Fitting a nanobody to ribosomal protein L7/L12

How does a loop grip a surface where small hydrophobic side chains and exposed backbone lie among long, charged residues? Burying the former sheds water, but any polar group buried along the way needs a partner. This site on the 50S ribosomal protein L7/L12 from Bacillota poses that problem.

Target sequence: MKTGLEGALSMLGLARRGGRVVSGDRAVLAACKSGQAQVILLARDASENTRRRFREAAARAGVAVQEVGDKVRFGEALGQSPRAVVAVTHRGFAKAVVERLASQPAGRPGGGEESLESD

Starting nanobody: QVQLVESGGGLVQAGDSLRLSCAASGRTFSNAAMGWFRQALGKEREFVAVIFRRDFITYYTDSVKGRFTISRDNAKNTVYLQMNSLKPEDTAVYYCARARSLGIDEAFKPEYYEYWGQGTQVTVSS

Co-folded model of the target and the binder:
């Protein structure tokens, strides 16, 4: 299995085929409210208003948020148009996604982020 | 008002284990991400580990990965740090902290934590 963003996007595609992903503003907010959301991914090119909205919704629901990738890459991974926000609704898939986003086999927290912030 | 109280520190020999506890009081603790930081003499406070409300989401600084385990018991408003295979380099005051947000990237930075315990000393002799 690949690691990093590419590996996480591949895992999202698998999770979507299993019915374990919702995307777009309405569906993700509903998943937060219902307790189904296990992690939220926010596209780095999402508007500041969108990022603030979903950080607030996640905080209320106790759901972690990762800002990563971009709207087009999220859409491609899910076989959909560009998406600013995605929620994984299954614990096992959510764990697999966040582990791959650690971007290294050892799972380094935040390391090297300075050099890649523009991405 | 939230108060965080660490316990379980002490003096041990290299290779030993310790388990730190952080008990929280106050109402809305259970949704917060909780972290452990440490500060060695003469150094800045550094990230050790964080655990989110969804407790399968955890992160560790590289030097402790594989040796330390963070866990939480939401019913008891308590977070734990199991420290195995301790090294002299782990000597520090260990602080429990409560994050103000649930952004993963923010969880590694002490400025995004709003409540801090008073700390518990861990000393590892060679």
């Amino acid at each position: 299995m690949k690691t990093g963003l590419e590996g996480a996007l591949s895992m999202l595609g698998l999770a979507r085929r299993g019915g374990r992903v919702v995307s777009g503003d309405r569906a993700v907010l509903a998943a937060c409210k219902s307790g189904q959301a296990q992690v939220i991914l926010l596209a780095r090119d999402a508007s500041e208003n969108t990022r603030r909205r979903f950080r607030e919704a996640a905080a209320r629901a106790g759901v972690a948020v990762q800002e990563v990738g971009d709207k087009v890459r999220f859409g491609e991974a899910l076989g959909q148009s560009p998406r600013a926000v995605v929620a994984v609704t299954h614990r096992g898939f959510a764990k697999a996604v966040v582990e791959r986003l650690a971007s290294q086999p050892a799972g380094r927290p935040g390391g090297g982020e300075e050099s890649l912030e523009s991405d | 008002q939230v108060q965080l109280v660490e316990s379980g520190g002490g003096l041990v020999q290299a290779g030993d284990s310790l388990r730190l506890s952080c008990a929280a009081s106050g109402r809305t603790f259970s949704n917060a991400a909780m972290g452990w930081f440490r500060q060695a003499l003469g150094k800045e406070r550094e990230f050790v580990a964080v655990i989110f409300r969804r407790d399968f989401i955890t992160y560790y600084t590289d030097s402790v990965k594989g040796r330390f385990t963070i866990s939480r018991d939401n019913a008891k408003n308590t977070v734990y740090l199991q420290m195995n295979s301790l090294k002299p380099e782990d000597t520090a005051v260990y602080y429990c902290a409560r994050a103000r947000s649930l952004g993963i990237d923010e969880a590694f930075k002490p400025e995004y934590y709003e409540y801090w315990g008073q700390g518990t000393q861990v000393t590892v002799s060679s």

All structures and binding outcomes here are computed predictions, with nothing measured. Numbering runs sequentially along each chain, without an antibody scheme. Edited residues always belong to the binder, and each design modifies the baseline, the best so far.

Initially, the binder's CDR3 forms backbone hydrogen bonds with target Val65, in a strand, while CDR2 reaches toward target Gln38, Val39 and the helix bearing Arg91.

The first design has isoleucine in place of Leu102, glutamine in place of Gly103 and glycine in place of Asp105. Leu102 touches target Ala59, Gly62 and Val63, Gly103 grazes target Val65, and Asp105 hydrogen-bonds to target Gln66. Compared with the baseline, this binder shows a predicted loss of affinity. Ile102 keeps its backbone bond and Gln103 reaches target Arg55 and Glu67, but these may not repay the lost bond to Gln66.

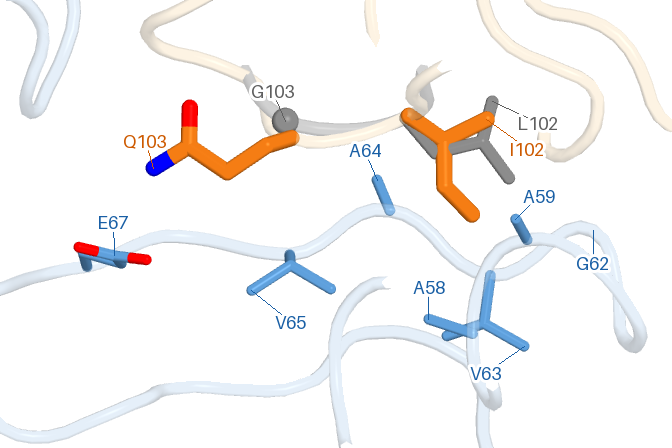
Isoleucine in place of Leu102 and glutamine in place of Gly103, old side chains gray and new orange, with target Ala59, Val65 and Glu67 in blue. Throughout, dashed lines are the polar contacts of just the one model drawn; only those that persist from model to model count as bonds in the text.

Next come serine in place of Ile57, tryptophan in place of Leu102 and leucine in place of Ile104. The originals touch target Val39, Ala59 and Ala64 through Gln66, respectively. The binder is expected to hold far less avidly. No reliable pose emerges, so crowding by tryptophan is only a guess.

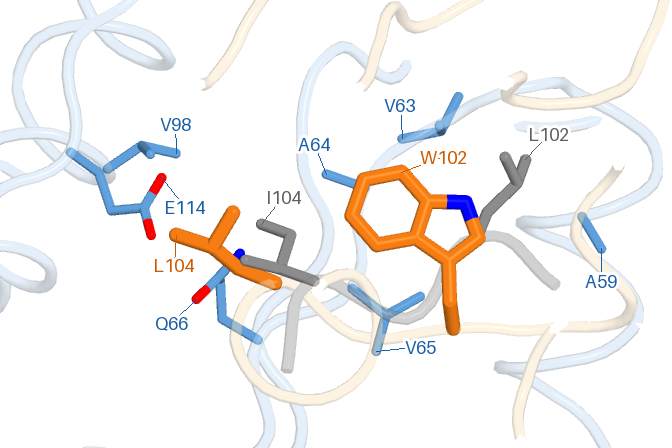
Leucine in place of Ile104 and tryptophan in place of Leu102, with target Ala59, Ala64 and Val65.

Consider glutamine in place of Arg54, which hydrogen-bonds to the backbone of target Ala37, and valine in place of Ile57, which rests on target Val39. Predicted binding suffers greatly. The binder docks differently, Gln54 meeting target Gln38 and Val63, and Val57 meeting target Ala64 and Val98. The shorter pair may seat CDR2 poorly.

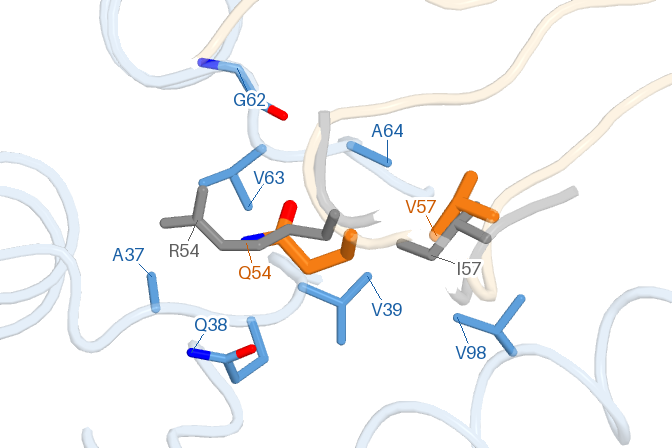
Glutamine in place of Arg54 and valine in place of Ile57, with target Ala37, Gln38 and Val39.

Methionine in place of Ile104 and tyrosine in place of Asp105 alter two residues touching target Gln66. The predicted outcome is a large loss of affinity. The binder's placement becomes uncertain; perhaps the strand suits a branched hydrophobe followed by a small polar residue.

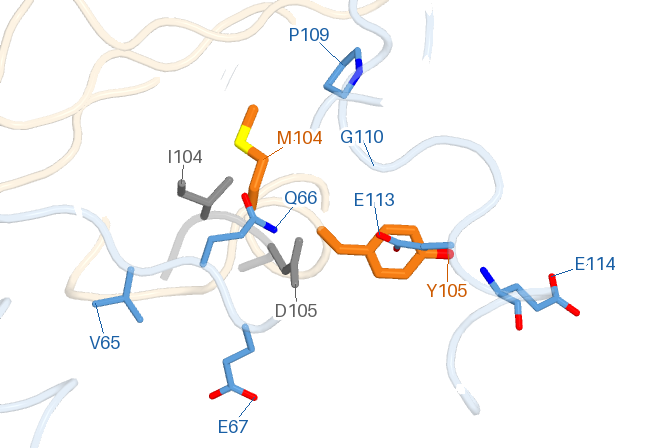
Methionine in place of Ile104 and tyrosine in place of Asp105, laid onto the earlier pose, with target Val65, Gln66 and Glu67.

Now take lysine in place of Arg54, which touches target Ala37 and Gln38, and alanine in place of Leu102, which covers target Ala59, Gly62 and Val63. Modelled engagement improves, and this becomes the baseline. Lys54 retains only Gln38, while the binder's Ala102 meets target Ala58 and Ala59 and keeps its backbone bond. As the pose shifts, Asp105 trades target Gln66 for a salt bridge with target Arg55. A smaller side chain may let CDR3 settle, though either edit could be responsible.

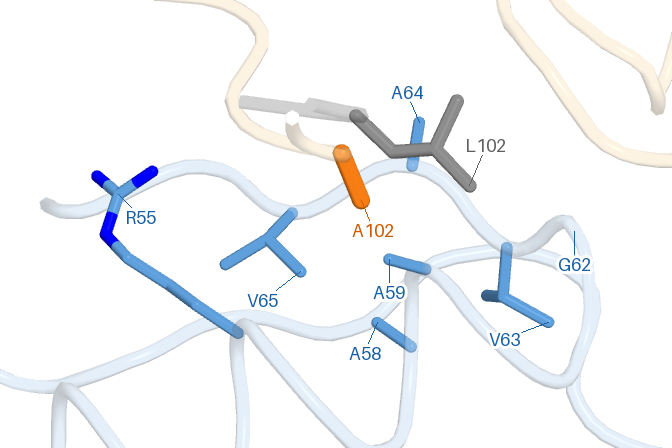
Alanine in place of Leu102, with target Ala58, Ala59 and Val65.

The next design has threonine in place of Asn31, leucine in place of Gly103 and arginine in place of Lys109. Asn31 hydrogen-bonds to the backbone of target Arg60, Gly103 brushes target Arg55 and Val65, and Lys109 has no lasting partner. Against the baseline, it shows a predicted gain in affinity, and all three edits are kept. Leu103 lies against target Arg55, Val65 and Glu67, Thr31 touches target Gly62, and Arg109 stays free. The pose shifts, returning Asp105 to target Gln66 and breaking the salt bridges to target Arg55. Leucine's added packing plausibly compensates, although it is not tested alone.

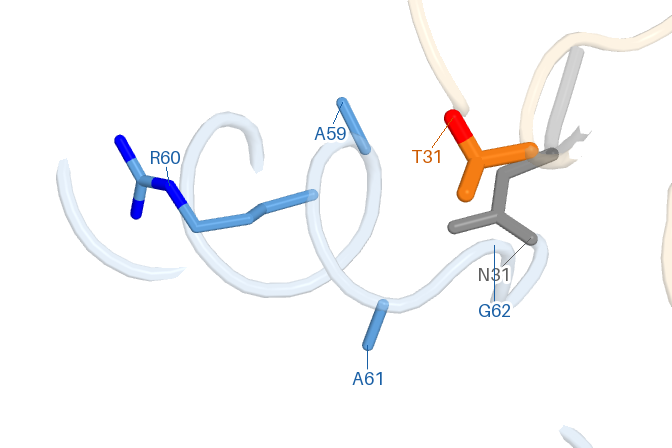
Threonine in place of Asn31, with target Arg60 and Gly62.

Then come glutamine in place of Asp55, leucine in place of Phe56 and threonine in place of Ile104. Asp55 salt-bridges target Arg91, Phe56 covers target Gln38, Arg91, Ala94 and Lys95, and Ile104 lines the strand. This binder is expected to attach far less avidly. It finds no dependable pose, possibly because hydrophobic surface shrinks in both loops.

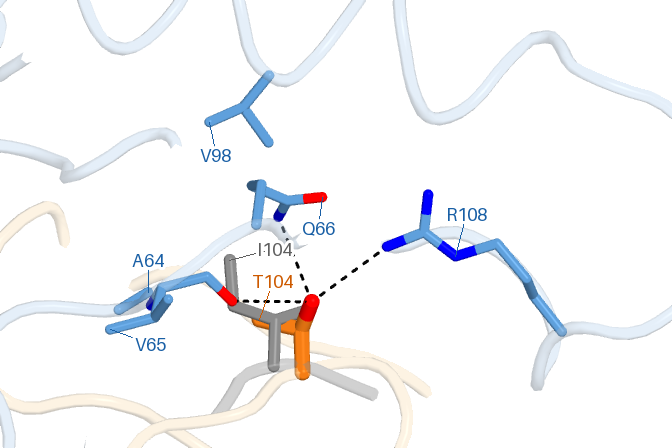
Threonine in place of Ile104, with target Ala64, Val65 and Gln66.

Tryptophan in place of Thr31, threonine in place of Lys54 and methionine in place of Tyr59 alter contacts with the target's Gly62, Gln38 and Ala102, respectively. Computed binding suffers badly. In a shifted pose, Trp31 and Thr54 only skim their partners, Met59 has none, and Phe56 leaves target Gln38. Looser packing is the likely cause.

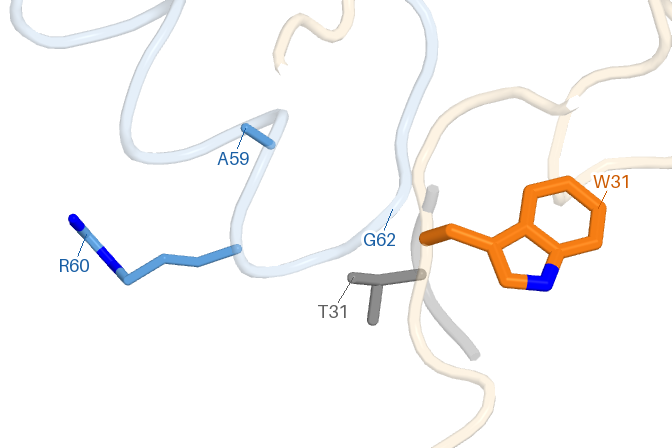
Tryptophan in place of Thr31, with target Arg60 and Gly62.

Consider tyrosine in place of Phe52, asparagine in place of Asp55 and histidine in place of Leu103, whose target partners include Ala64, Arg91 and Val65, respectively. The prediction is a steep loss of affinity. With no trustworthy pose, contacts cannot explain it.

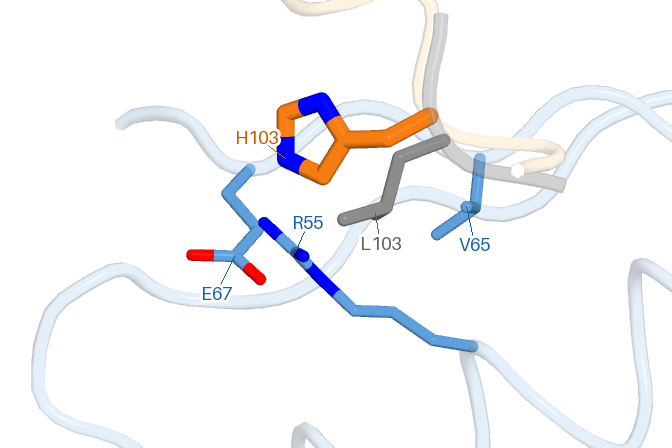
Histidine in place of Leu103, with target Arg55, Val65 and Glu67.

Next are alanine in place of Thr31, histidine in place of Phe56 and phenylalanine in place of Ile104. The originals touch the target's Gly62, Arg91 helix and Val65 strand, respectively. Modelled engagement is much reduced. Ala31 loses contact, His56 gives up target Ala94 and Lys95, and Phe104 keeps its backbone bond but leaves target Ala64 and reaches Val98. The shifted pose also pulls Ile57 off target Val39, suggesting that the new rings fit poorly.

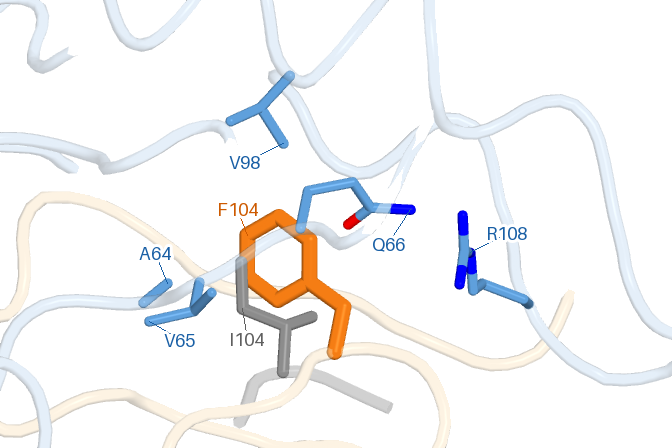
Phenylalanine in place of Ile104, with target Ala64, Gln66 and Val98.

Leucine in place of Arg53, glutamine in place of Lys54 and glutamine in place of Phe56 alter residues touching the target's Gly62, Gln38 and Arg91 helix. Relative to the baseline, predicted affinity falls sharply. The pose is unresolved, but losing the phenyl ring may contribute, as with the earlier Phe56 edits.

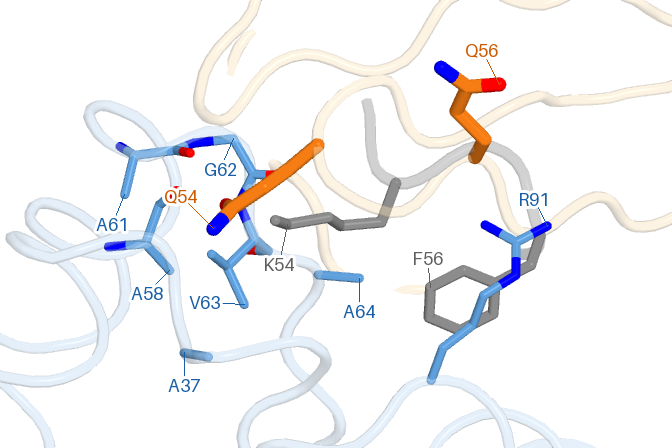
Glutamine in place of both Lys54 and Phe56, laid onto the earlier pose, with target Ala37, Gly62 and Arg91.

Now take proline in place of Arg53, glutamate in place of Asp55 and leucine in place of Ala99. Arg53 touches target Gly62, Asp55 pairs with target Arg91, and Ala99 has no stable contact. The binder is expected to hold more avidly and becomes the baseline. The pose shifts and Pro53 keeps the Gly62 contact, while neither Glu55 nor Leu99 steadily engages the target. The salt bridge thus appears dispensable. Contacts do not explain the gain, though proline might stiffen CDR2.

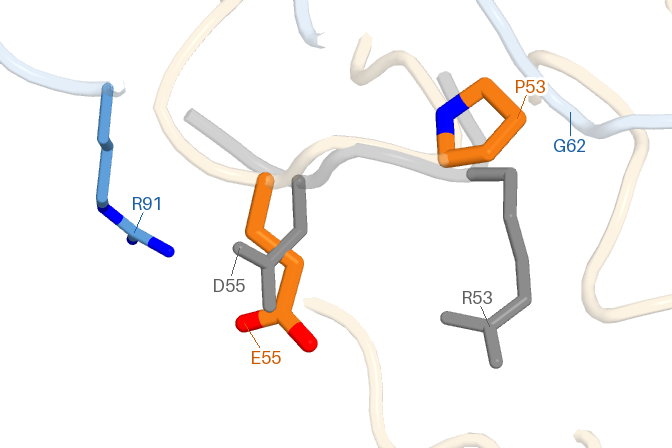
Proline in place of Arg53 and glutamate in place of Asp55, with target Gly62 and Arg91.

Aspartate in place of Thr31, proline in place of Leu103 and tryptophan in place of Phe108 change residues resting on the target's Gly62, Val65 strand and Pro109. Predicted binding suffers severely. No convincing pose remains; proline may distort the backbone that pairs with the strand.

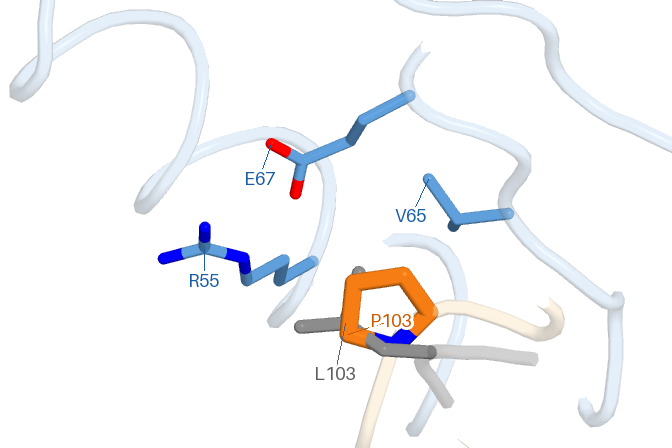
Proline in place of Leu103, with target Arg55, Val65 and Glu67.

Another design has tyrosine in place of Phe52, isoleucine in place of Leu103 and glutamate in place of Asp105. Phe52 touches target Ala64, Leu103 spans target Arg55, Val65 and Glu67, and Asp105 now bonds to target Arg44 and Gln66. The predicted outcome is lower affinity. Tyr52 and Ile103 keep those partners, but Glu105 turns to target Ala106 and the Glu67 backbone. The extra methylene may misplace the carboxylate.

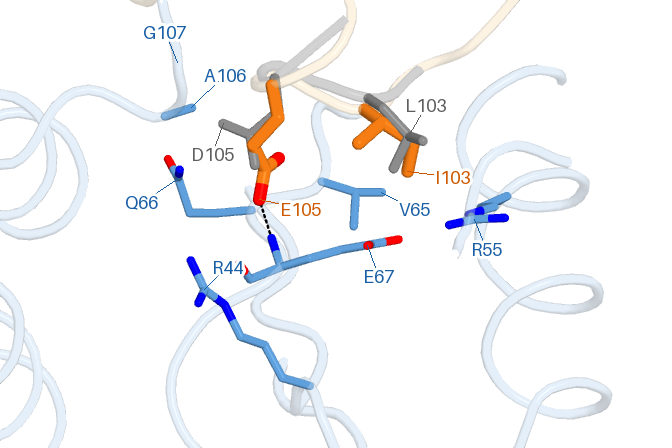
Glutamate in place of Asp105 and isoleucine in place of Leu103, with target Arg44, Gln66 and Glu67.

Valine in place of Thr31, glutamine in place of Ile57 and isoleucine in place of Leu103 alter contacts with the target's Gly62, Val39 and Val65 strand. Modelled engagement is reduced. The pose shifts: Val31 keeps its partner, Gln57 merely grazes the surface, and Ile103 loses target Glu67. Poorer packing probably contributes.

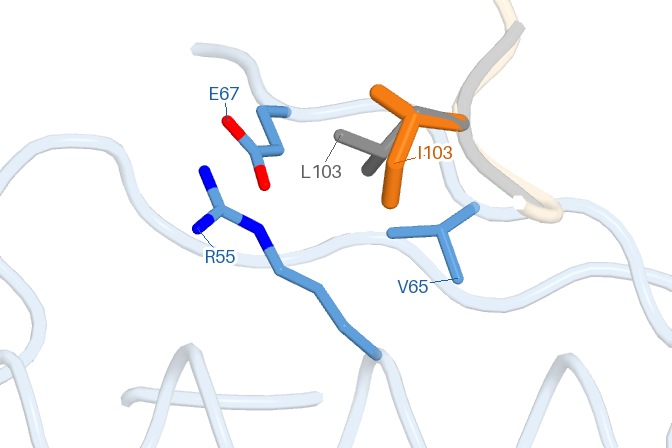
Isoleucine in place of Leu103, with target Arg55, Val65 and Glu67.

The best design carries Thr31, Pro53, Lys54, Glu55, Leu99, Ala102, Leu103 and Arg109. Its interface is confidently modelled, and it is predicted to bind far better than the start.

Final sequence: QVQLVESGGGLVQAGDSLRLSCAASGRTFSTAAMGWFRQALGKEREFVAVIFPKEFITYYTDSVKGRFTISRDNAKNTVYLQMNSLKPEDTAVYYCARLRSALIDEAFRPEYYEYWGQGTQVTVSS

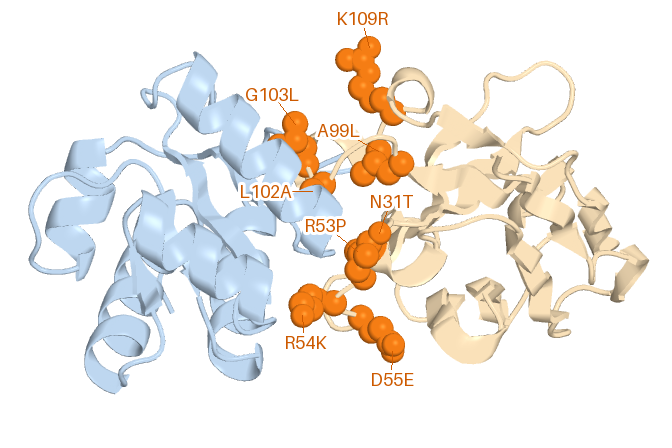
The final complex, target pale blue and binder pale orange, with side chains that differ from the start as orange spheres.

Because edits always come in groups, preferences at single positions remain inferences. The predictions favor a CDR3 whose backbone pairs with target Val65, with small alanine at 102, leucine at 103, isoleucine at 104, and aspartate at 105 to reach target Arg44 and Gln66. In CDR2 they favor aromatic Phe56 against the target helix and hydrophobic Ile57 on target Val39, without requiring a salt bridge to target Arg91. They argue against replacing the binder's Phe56 or Ile104, shrinking Ile57 or making it polar, lengthening Asp105, and putting large rings or proline into the stretch that follows the strand.